# Fitting an antibody to the strands and loops of a YlxP-like protein

This site on a YlxP-like protein from a SAR202 cluster bacterium poses a mixed chemical problem. Its strands place greasy valines and leucines beside acidic side chains, while its loops carry histidines, serines and more glutamates. A binder has to cover the nonpolar surface without leaving polar groups buried and unpartnered.

Target sequence: MNVAACVVTLHLFDTYSLKEKRSLIQSLMTQLRGRYNISLAEVESQEHLSLAVLGISCVNTGAAHAQETLDSVVRFIDSKIVGRAEVVDVQTEVLGGFNC

Starting antibody Fv: VH: EVKLHQSGAELVNPGASVKISCKAPGYFELVLKLEWVKQRPGHGLEWIGEIKLVKQRANYNEKFKDKATFTADTSSNTAYMQLSSLTSDDSAVYYCAKIIYIYWGQGTTVTVSS VL: DIELTQSPSSMYASLGERVTITCKASQDVGKKVNWFQQKPGKSPKTLIYHASLLMDGVPSRFSGSGSGQDYSLIISSLEFEDMGIYYCLQNYSKPRTFGGGTKLELK

The two are predicted to dock like this:
Amino acid sequence: MNVAACVVTLHLFDTYSLKEKRSLIQSLMTQLRGRYNISLAEVESQEHLSLAVLGISCVNTGAAHAQETLDSVVRFIDSKIVGRAEVVDVQTEVLGGFNC
Amino acid sequence: EVKLHQSGAELVNPGASVKISCKAPGYFELVLKLEWVKQRPGHGLEWIGEIKLVKQRANYNEKFKDKATFTADTSSNTAYMQLSSLTSDDSAVYYCAKIIYIYWGQGTTVTVSS
Amino acid sequence: DIELTQSPSSMYASLGERVTITCKASQDVGKKVNWFQQKPGKSPKTLIYHASLLMDGVPSRFSGSGSGQDYSLIISSLEFEDMGIYYCLQNYSKPRTFGGGTKLELK
Repeated sequence: MNVAACVVTLHLFDTYSLKEKRSLIQSLMTQLRGRYNISLAEVESQEHLSLAVLGISCVNTGAAHAQETLDSVVRFIDSKIVGRAEVVDVQTEVLGGFNC
Repeated sequence: EVKLHQSGAELVNPGASVKISCKAPGYFELVLKLEWVKQRPGHGLEWIGEIKLVKQRANYNEKFKDKATFTADTSSNTAYMQLSSLTSDDSAVYYCAKIIYIYWGQGTTVTVSS
Repeated sequence: DIELTQSPSSMYASLGERVTITCKASQDVGKKVNWFQQKPGKSPKTLIYHASLLMDGVPSRFSGSGSGQDYSLIISSLEFEDMGIYYCLQNYSKPRTFGGGTKLELK
């Protein structure tokens, strides 16, 4: 069993309250959960208006397939947020070797 | 709010070792990494390296490969840098940083006595 | 290693003056350039990341621009509180590298 995880750092344009930020981020996360078999949350910088840090993970039998799923997720985020936000960093890790 | 808190100043003898800590309040054990930076007066800033906290995988600047050792304790959200065989050239302020250098620690001054 | 050449190394400027600090990379760094300010005895404070994106709480008189090898930090109207040393850094390749700094002093 392999777990792939990534941390995606976003810059959010034209966000003037934490309520606006949470609405945008929750909408994005809802779309991602509906489209991909992943776990995700905002993991850092919750108090910042223009910065969001998302943690995303998935499980697969193959490390390459887990990585490919996360690559697809990042591409979807990037395409979905055009004009509203920008992906400024992606850090990815494969956490393999979970044998039962 | 303080995002990275480092251990206090150190006055140490030549040839000794020192261990600097960097603690991040909050939750960051998933995939985050910490970076370490050296600043000497008049010599600018130098990247020492990075550690990915979950697997404790370190990547060192070749220049510091035999000087610095990174470890981490994910249960306490604390990273460590050990500096060995200290000389006067190791007297500096050392910083940790995270999230593409958006967050910097307050710095730890190491003074190697002559 | 990617070398960052920061110019000028120091300068004097008057209140209200437009200040431009440049950072030239030895190769294309894909806008992965941060600017930070350091006041005497203090830790770095990030002003700009990804070449042009402003941190929350940083005054709007600060801006960044550039692409490829050439990057700039601009202070549109200098304030008394802007005194300090400004650095660029590249987060494109390892080892991460820093500009030599620009000491900004008021006339």

Numbering runs sequentially along each chain, rather than by an antibody scheme. A script chose the mutations, applying each set to the best design so far. All structures were predicted, and the binding outcomes were computed from them, not measured.

## Heavy-chain loops on the target's strands

The first mutant combined heavy-chain p.Val31Ala and p.Ile99Glu. Benchmarked against the starting design, it ranked lower for predicted binding. Val31 had rested on target Ala5, Cys6 and Val7, whereas alanine only grazed Val7 and Gln91. Ile99 had lain against target Glu44 and Val53, and its replacement put a negative charge beside Glu44. Heavy-chain Lys3 also lost its salt bridges to target Glu44 and Glu47. Repulsion was a plausible cause, though this mutant could not separate the two mutations. Both were dropped.

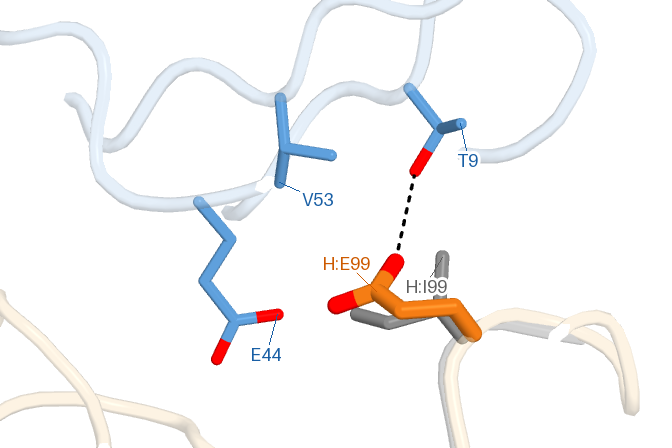
Heavy-chain p.Ile99Glu near target Thr9, Glu44 and Val53, with the old side chain gray, the new one orange and target residues blue. Each close-up shows one of several predicted models, with close polar atoms joined by dashes; only those that persist from model to model count as bonds in the text.

## CDR-L2 and the target's histidines

Light-chain p.Met55Phe, within CDR-L2, was predicted to favor binding. Methionine had only brushed target His48, but phenylalanine settled against it, probably because a flat ring offers histidine a broader face. Heavy-chain Lys52 lost its salt bridge to target Glu93, yet this mutant became the best design so far.

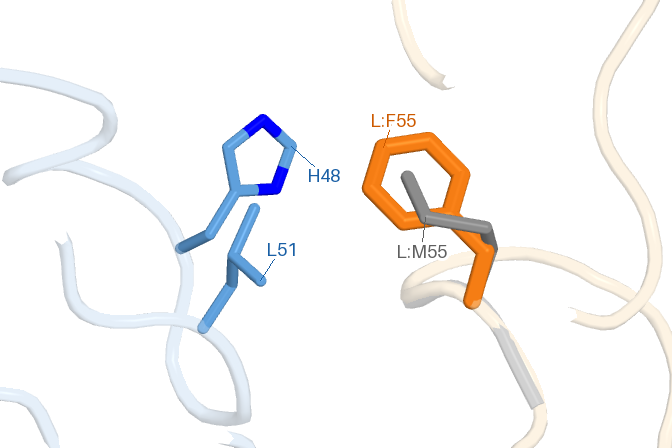
Light-chain p.Met55Phe beside target His48 and Leu51.

Light-chain p.Leu53Gly, when placed in that design, shifted predicted binding sharply for the worse. Leucine had covered target His11 and Phe13, while glycine hardly reached His11. Light-chain Tyr49 also traded its contact with target Val88 for contacts with Ser50 and Leu51. These apparently could not replace the lost nonpolar cover, and Leu53 stayed.

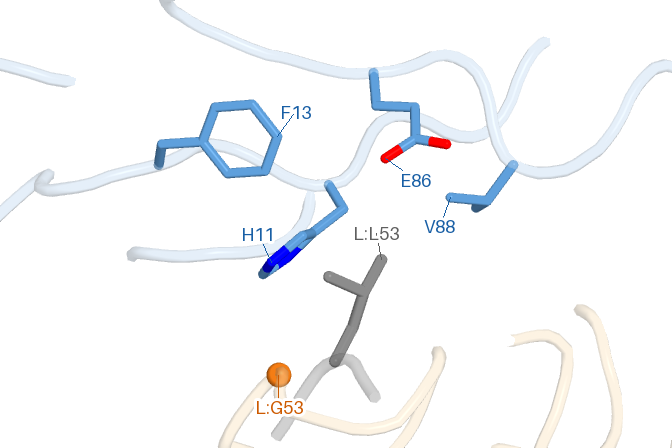
Light-chain p.Leu53Gly with target His11, Phe13, Glu86 and Val88.

My read on light-chain p.Asp56Val, from the prediction: probably a large loss in affinity. Aspartate had hydrogen-bonded to target His48, Ser50 and the backbone of Leu49. Valine's side chain can make no such bonds, which may explain why the mutant could not be placed reliably on the target. It was discarded.

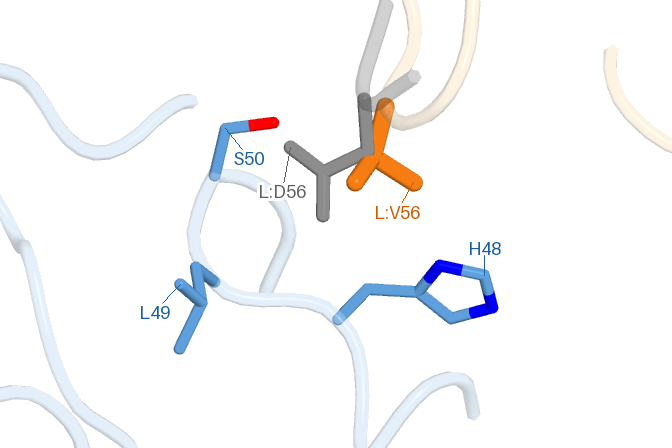
Light-chain p.Asp56Val with target His48, Leu49 and Ser50.

## Around target Val7 and His48

With heavy-chain p.Val31Ala alone in place, the binder roughly matched the best design so far in predicted binding. Valine's packing against target Val7 dwindled to a glancing touch, evidently at little cost. That pointed to p.Ile99Glu as the first mutant's likelier problem, although the backgrounds differed. The design kept Val31.

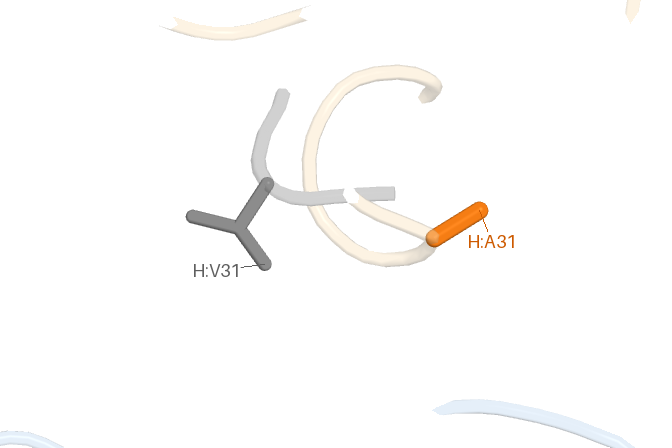
Heavy-chain p.Val31Ala, with the old binder laid onto the new pose and no target residue close enough to draw.

Compared with the best design so far, the light-chain p.Asp56Ser mutant ranked lower for predicted binding. Serine preserved the packing and hydrogen bond with target His48 and reached Ser50 through its own backbone, but lost the bond to the Leu49 backbone. A short, neutral hydroxyl seemed only a partial substitute for the carboxylate, so Asp56 remained.

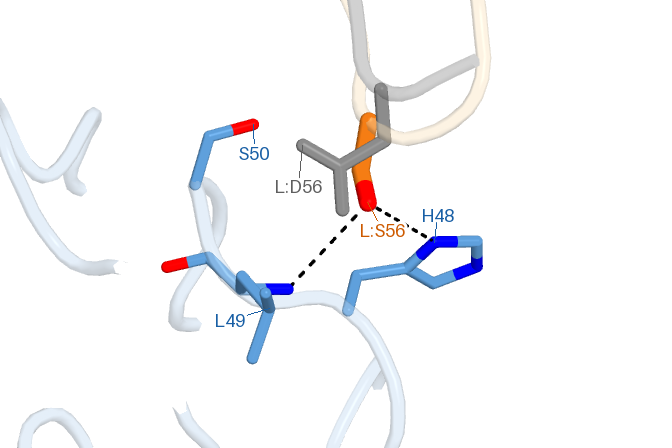
Light-chain p.Asp56Ser with target His48, Leu49 and Ser50.

Light-chain p.Phe55Ala, within the same loop, strongly disfavored binding in the model. The packing against target His48 vanished, and alanine found no lasting contact. Heavy-chain Lys52 regained its salt bridge to target Glu93 without rescuing the mutant. Phenylalanine, methionine and alanine thus ranked in order of their contact with His48, and phenylalanine was retained.

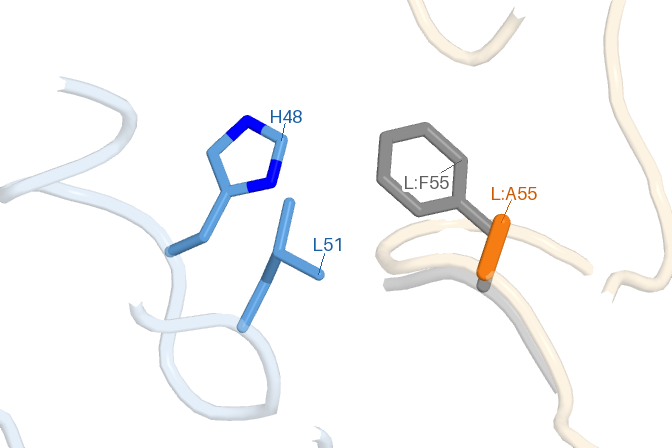
Light-chain p.Phe55Ala beside target His48 and Leu51.

## Around target Glu93 and His11

Heavy-chain p.Lys52Arg, when placed in the best design so far, left predicted binding about where it was. Lysine had leaned on target Glu93, whereas arginine formed a salt bridge with it and a hydrogen bond to the Thr92 backbone. Heavy-chain Arg57 also bridged to target Glu93, and heavy-chain Val31 met target Ala5. The extra contacts brought no clear benefit, perhaps because pairing charges means giving up water. The mutation was not kept.

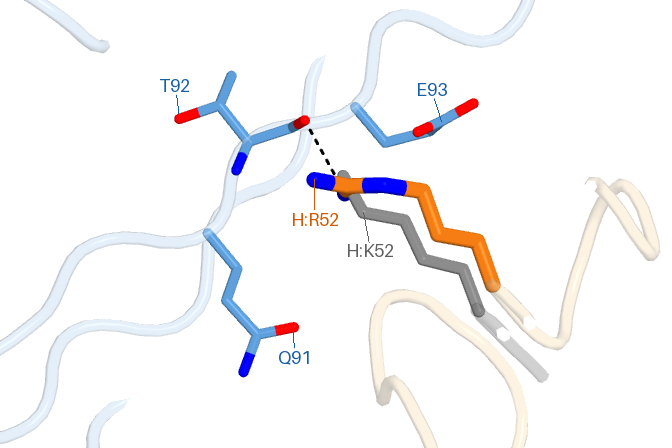
Heavy-chain p.Lys52Arg with target Gln91, Thr92 and Glu93.

The computed verdict on light-chain p.Tyr49Leu: probably a steep drop in affinity. This framework tyrosine had hydrogen-bonded to target His11 and lain against both His11 and Val88. The mutant had no dependable bound arrangement to inspect, but leucine lacks both ring and hydroxyl, and either loss could have mattered. Tyr49 stayed.

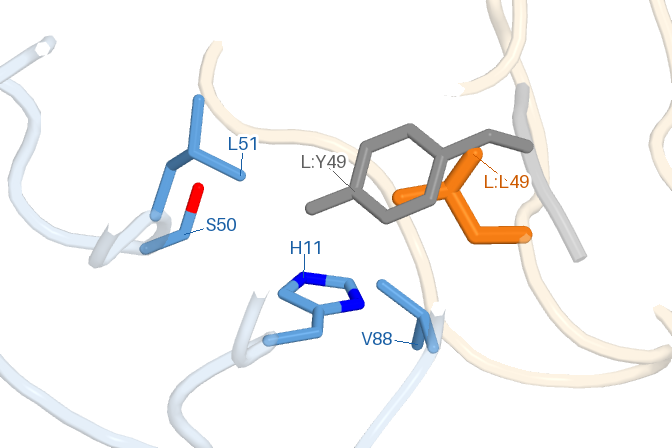
Light-chain p.Tyr49Leu with target His11, Ser50, Leu51 and Val88.

With heavy-chain p.Leu32Ile and light-chain p.Leu53Thr in place, the binder fell far short of the best design so far in predicted binding. Leu32 had contacted target Val7, and Leu53 had covered target His11 and Phe13. Both replacements branch close to the backbone and may have fitted poorly, but the modelled complex was too uncertain to show this. Neither could be blamed alone, and neither was kept.

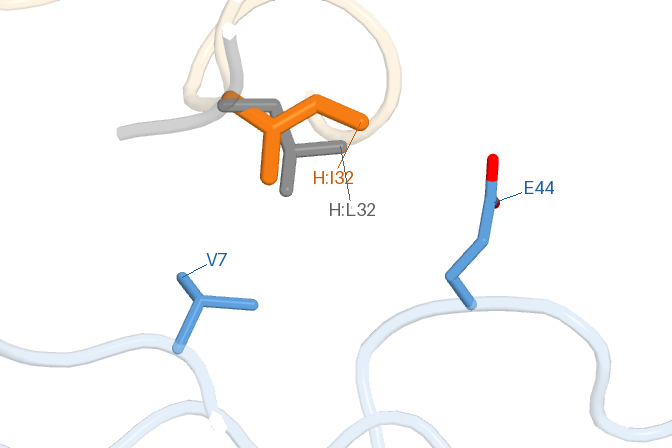
Heavy-chain p.Leu32Ile near target Val7 and Glu44, with the mutant laid onto the earlier design's pose.

## Around target Val43 and Leu95

Benchmarked against the best design so far, the mutant with heavy-chain p.Phe28Met and p.Lys55Phe ranked lower for predicted binding. Methionine gave up Phe28's contact with target Val43. The new phenylalanine still lay against target Glu93 and Leu95, but lacked lysine's hydrogen bond to the Val94 backbone. Either loss might have outweighed the salt bridges that heavy-chain Lys52 and Arg57 gained with target Glu93. The pair was set aside.

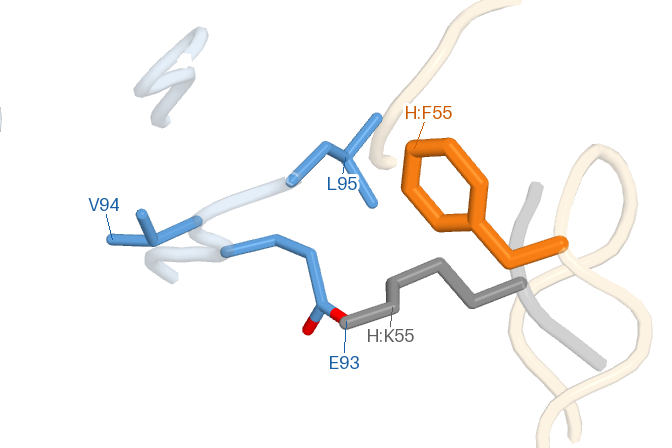
Heavy-chain p.Lys55Phe with target Glu93, Val94 and Leu95.

Heavy-chain p.Glu29Tyr and p.Leu30Pro, within CDR-H1, together favored predicted binding. Neither original residue had held a consistent contact. Now tyrosine lay on target Val7 and Val43, and proline on target Leu95. Heavy-chain Val31 added contacts with target Ala5, Cys6 and Glu93, while heavy-chain Leu32 left target Val7. More nonpolar cover, less negative charge and a stiffer loop could each have helped. Both mutations were carried forward, their separate contributions unknown.

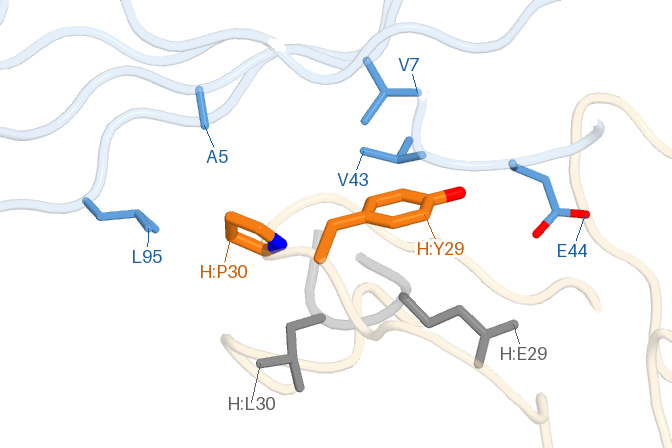
Heavy-chain p.Glu29Tyr and p.Leu30Pro with target Ala5, Val7, Val43, Glu44 and Leu95.

## Along CDR-L2 and CDR-H1

Light-chain p.Leu54Gly and p.Asp56Asn, when placed in this updated design, shifted predicted binding unfavorably. Position 54 skimmed target His11 and Ser50 before and after. Asparagine kept the hydrogen bonds to target His48 and the Leu49 backbone and added one from its own backbone to Ser50, but stopped packing against Leu49. Heavy-chain Pro30 gained contact with target Ala5. These changes did not clearly explain the result; lost charge or glycine's flexibility might have. Both mutations were dropped.

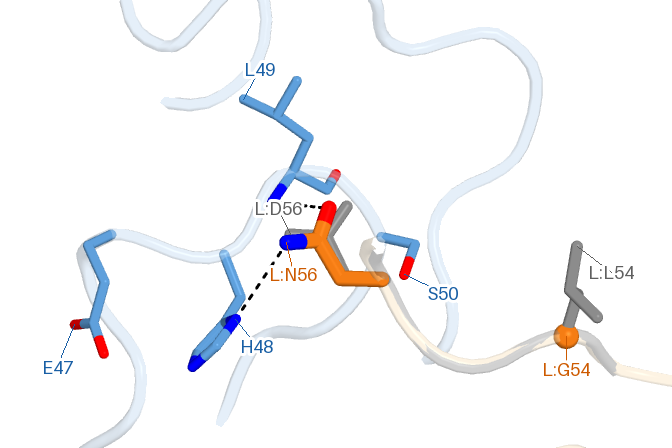
Light-chain p.Asp56Asn and p.Leu54Gly with target Glu47, His48, Leu49 and Ser50.

My read on light-chain p.Leu54Met: probably no real difference in predicted affinity. Like leucine, methionine made only faint contact with target His11 and Ser50, as might be expected of a peripheral position. Leucine stayed.

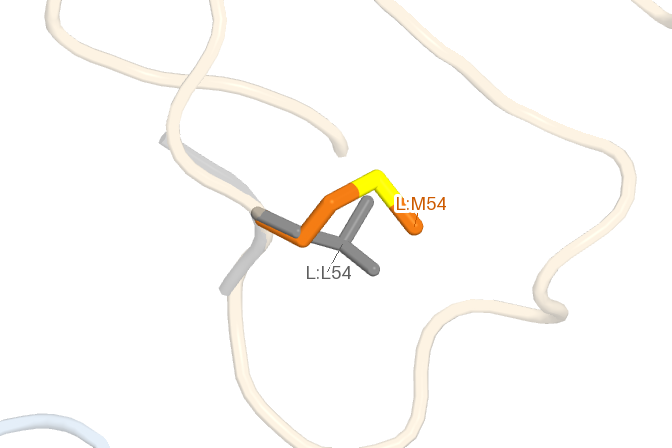
Light-chain p.Leu54Met, with no target residue close enough to draw.

With heavy-chain p.Val31Ala in place, now beside Tyr29 and Pro30, the binder outperformed the best design so far in predicted binding. Valine had contacted target Ala5, Cys6, Val7 and Glu93. Alanine nestled against Cys6, Val7, Gln91 and Thr92, and its backbone hydrogen-bonded to Glu93. Heavy-chain Tyr29 gained packing and a hydrogen bond with target Glu44, which lost its salt bridge to heavy-chain Lys3. Heavy-chain Lys33 also reached target Gln91. The remodelled loop may have let a smaller residue sit closer, turning a previously neutral mutation into one worth keeping.

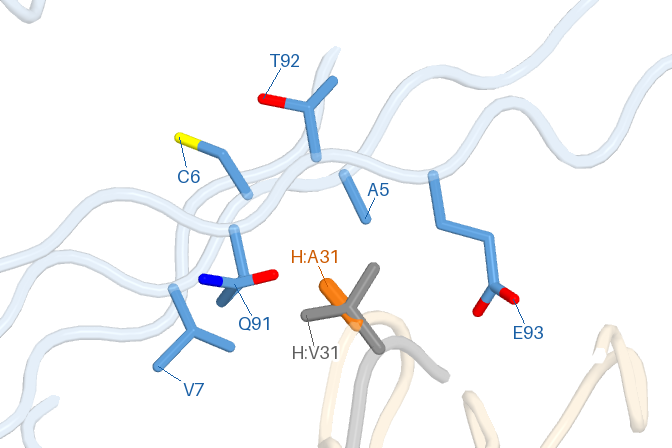
Heavy-chain p.Val31Ala with target Ala5, Cys6, Val7, Gln91, Thr92 and Glu93.

## The whole interface

The best design overall carried light-chain p.Met55Phe and heavy-chain p.Glu29Tyr, p.Leu30Pro and p.Val31Ala. It ranked far above the start for predicted binding, with a confidently modelled interface.

Final sequence: VH: EVKLHQSGAELVNPGASVKISCKAPGYFYPALKLEWVKQRPGHGLEWIGEIKLVKQRANYNEKFKDKATFTADTSSNTAYMQLSSLTSDDSAVYYCAKIIYIYWGQGTTVTVSS VL: DIELTQSPSSMYASLGERVTITCKASQDVGKKVNWFQQKPGKSPKTLIYHASLLFDGVPSRFSGSGSGQDYSLIISSLEFEDMGIYYCLQNYSKPRTFGGGTKLELK

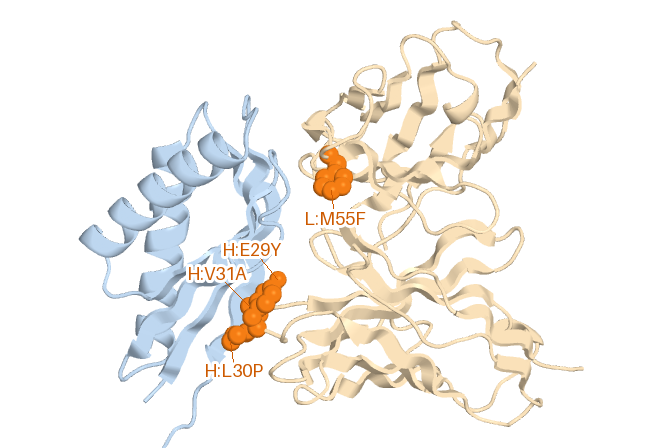
The final complex, with the target pale blue, the binder pale orange and side chains that differ from the start as orange spheres.

On the light chain, the predictions favored an aromatic ring at 55 against target His48, and aspartate at 56 to hydrogen-bond with the same target loop. They also favored tyrosine at 49 and leucine at 53 around target His11. Every mutant that replaced one of these four residues fared worse.

On the heavy chain, they favored Tyr29 and Pro30 over the target's valines and Leu95, with a small alanine at 31 once those neighbours were present. Keeping heavy-chain Phe28, Lys55 and Ile99 looked prudent, though that evidence came from paired mutations. The predictions argued against placing an acid beside target Glu44, shrinking the side chains that cover the target's histidines, or relying on extra salt bridges to target Glu93.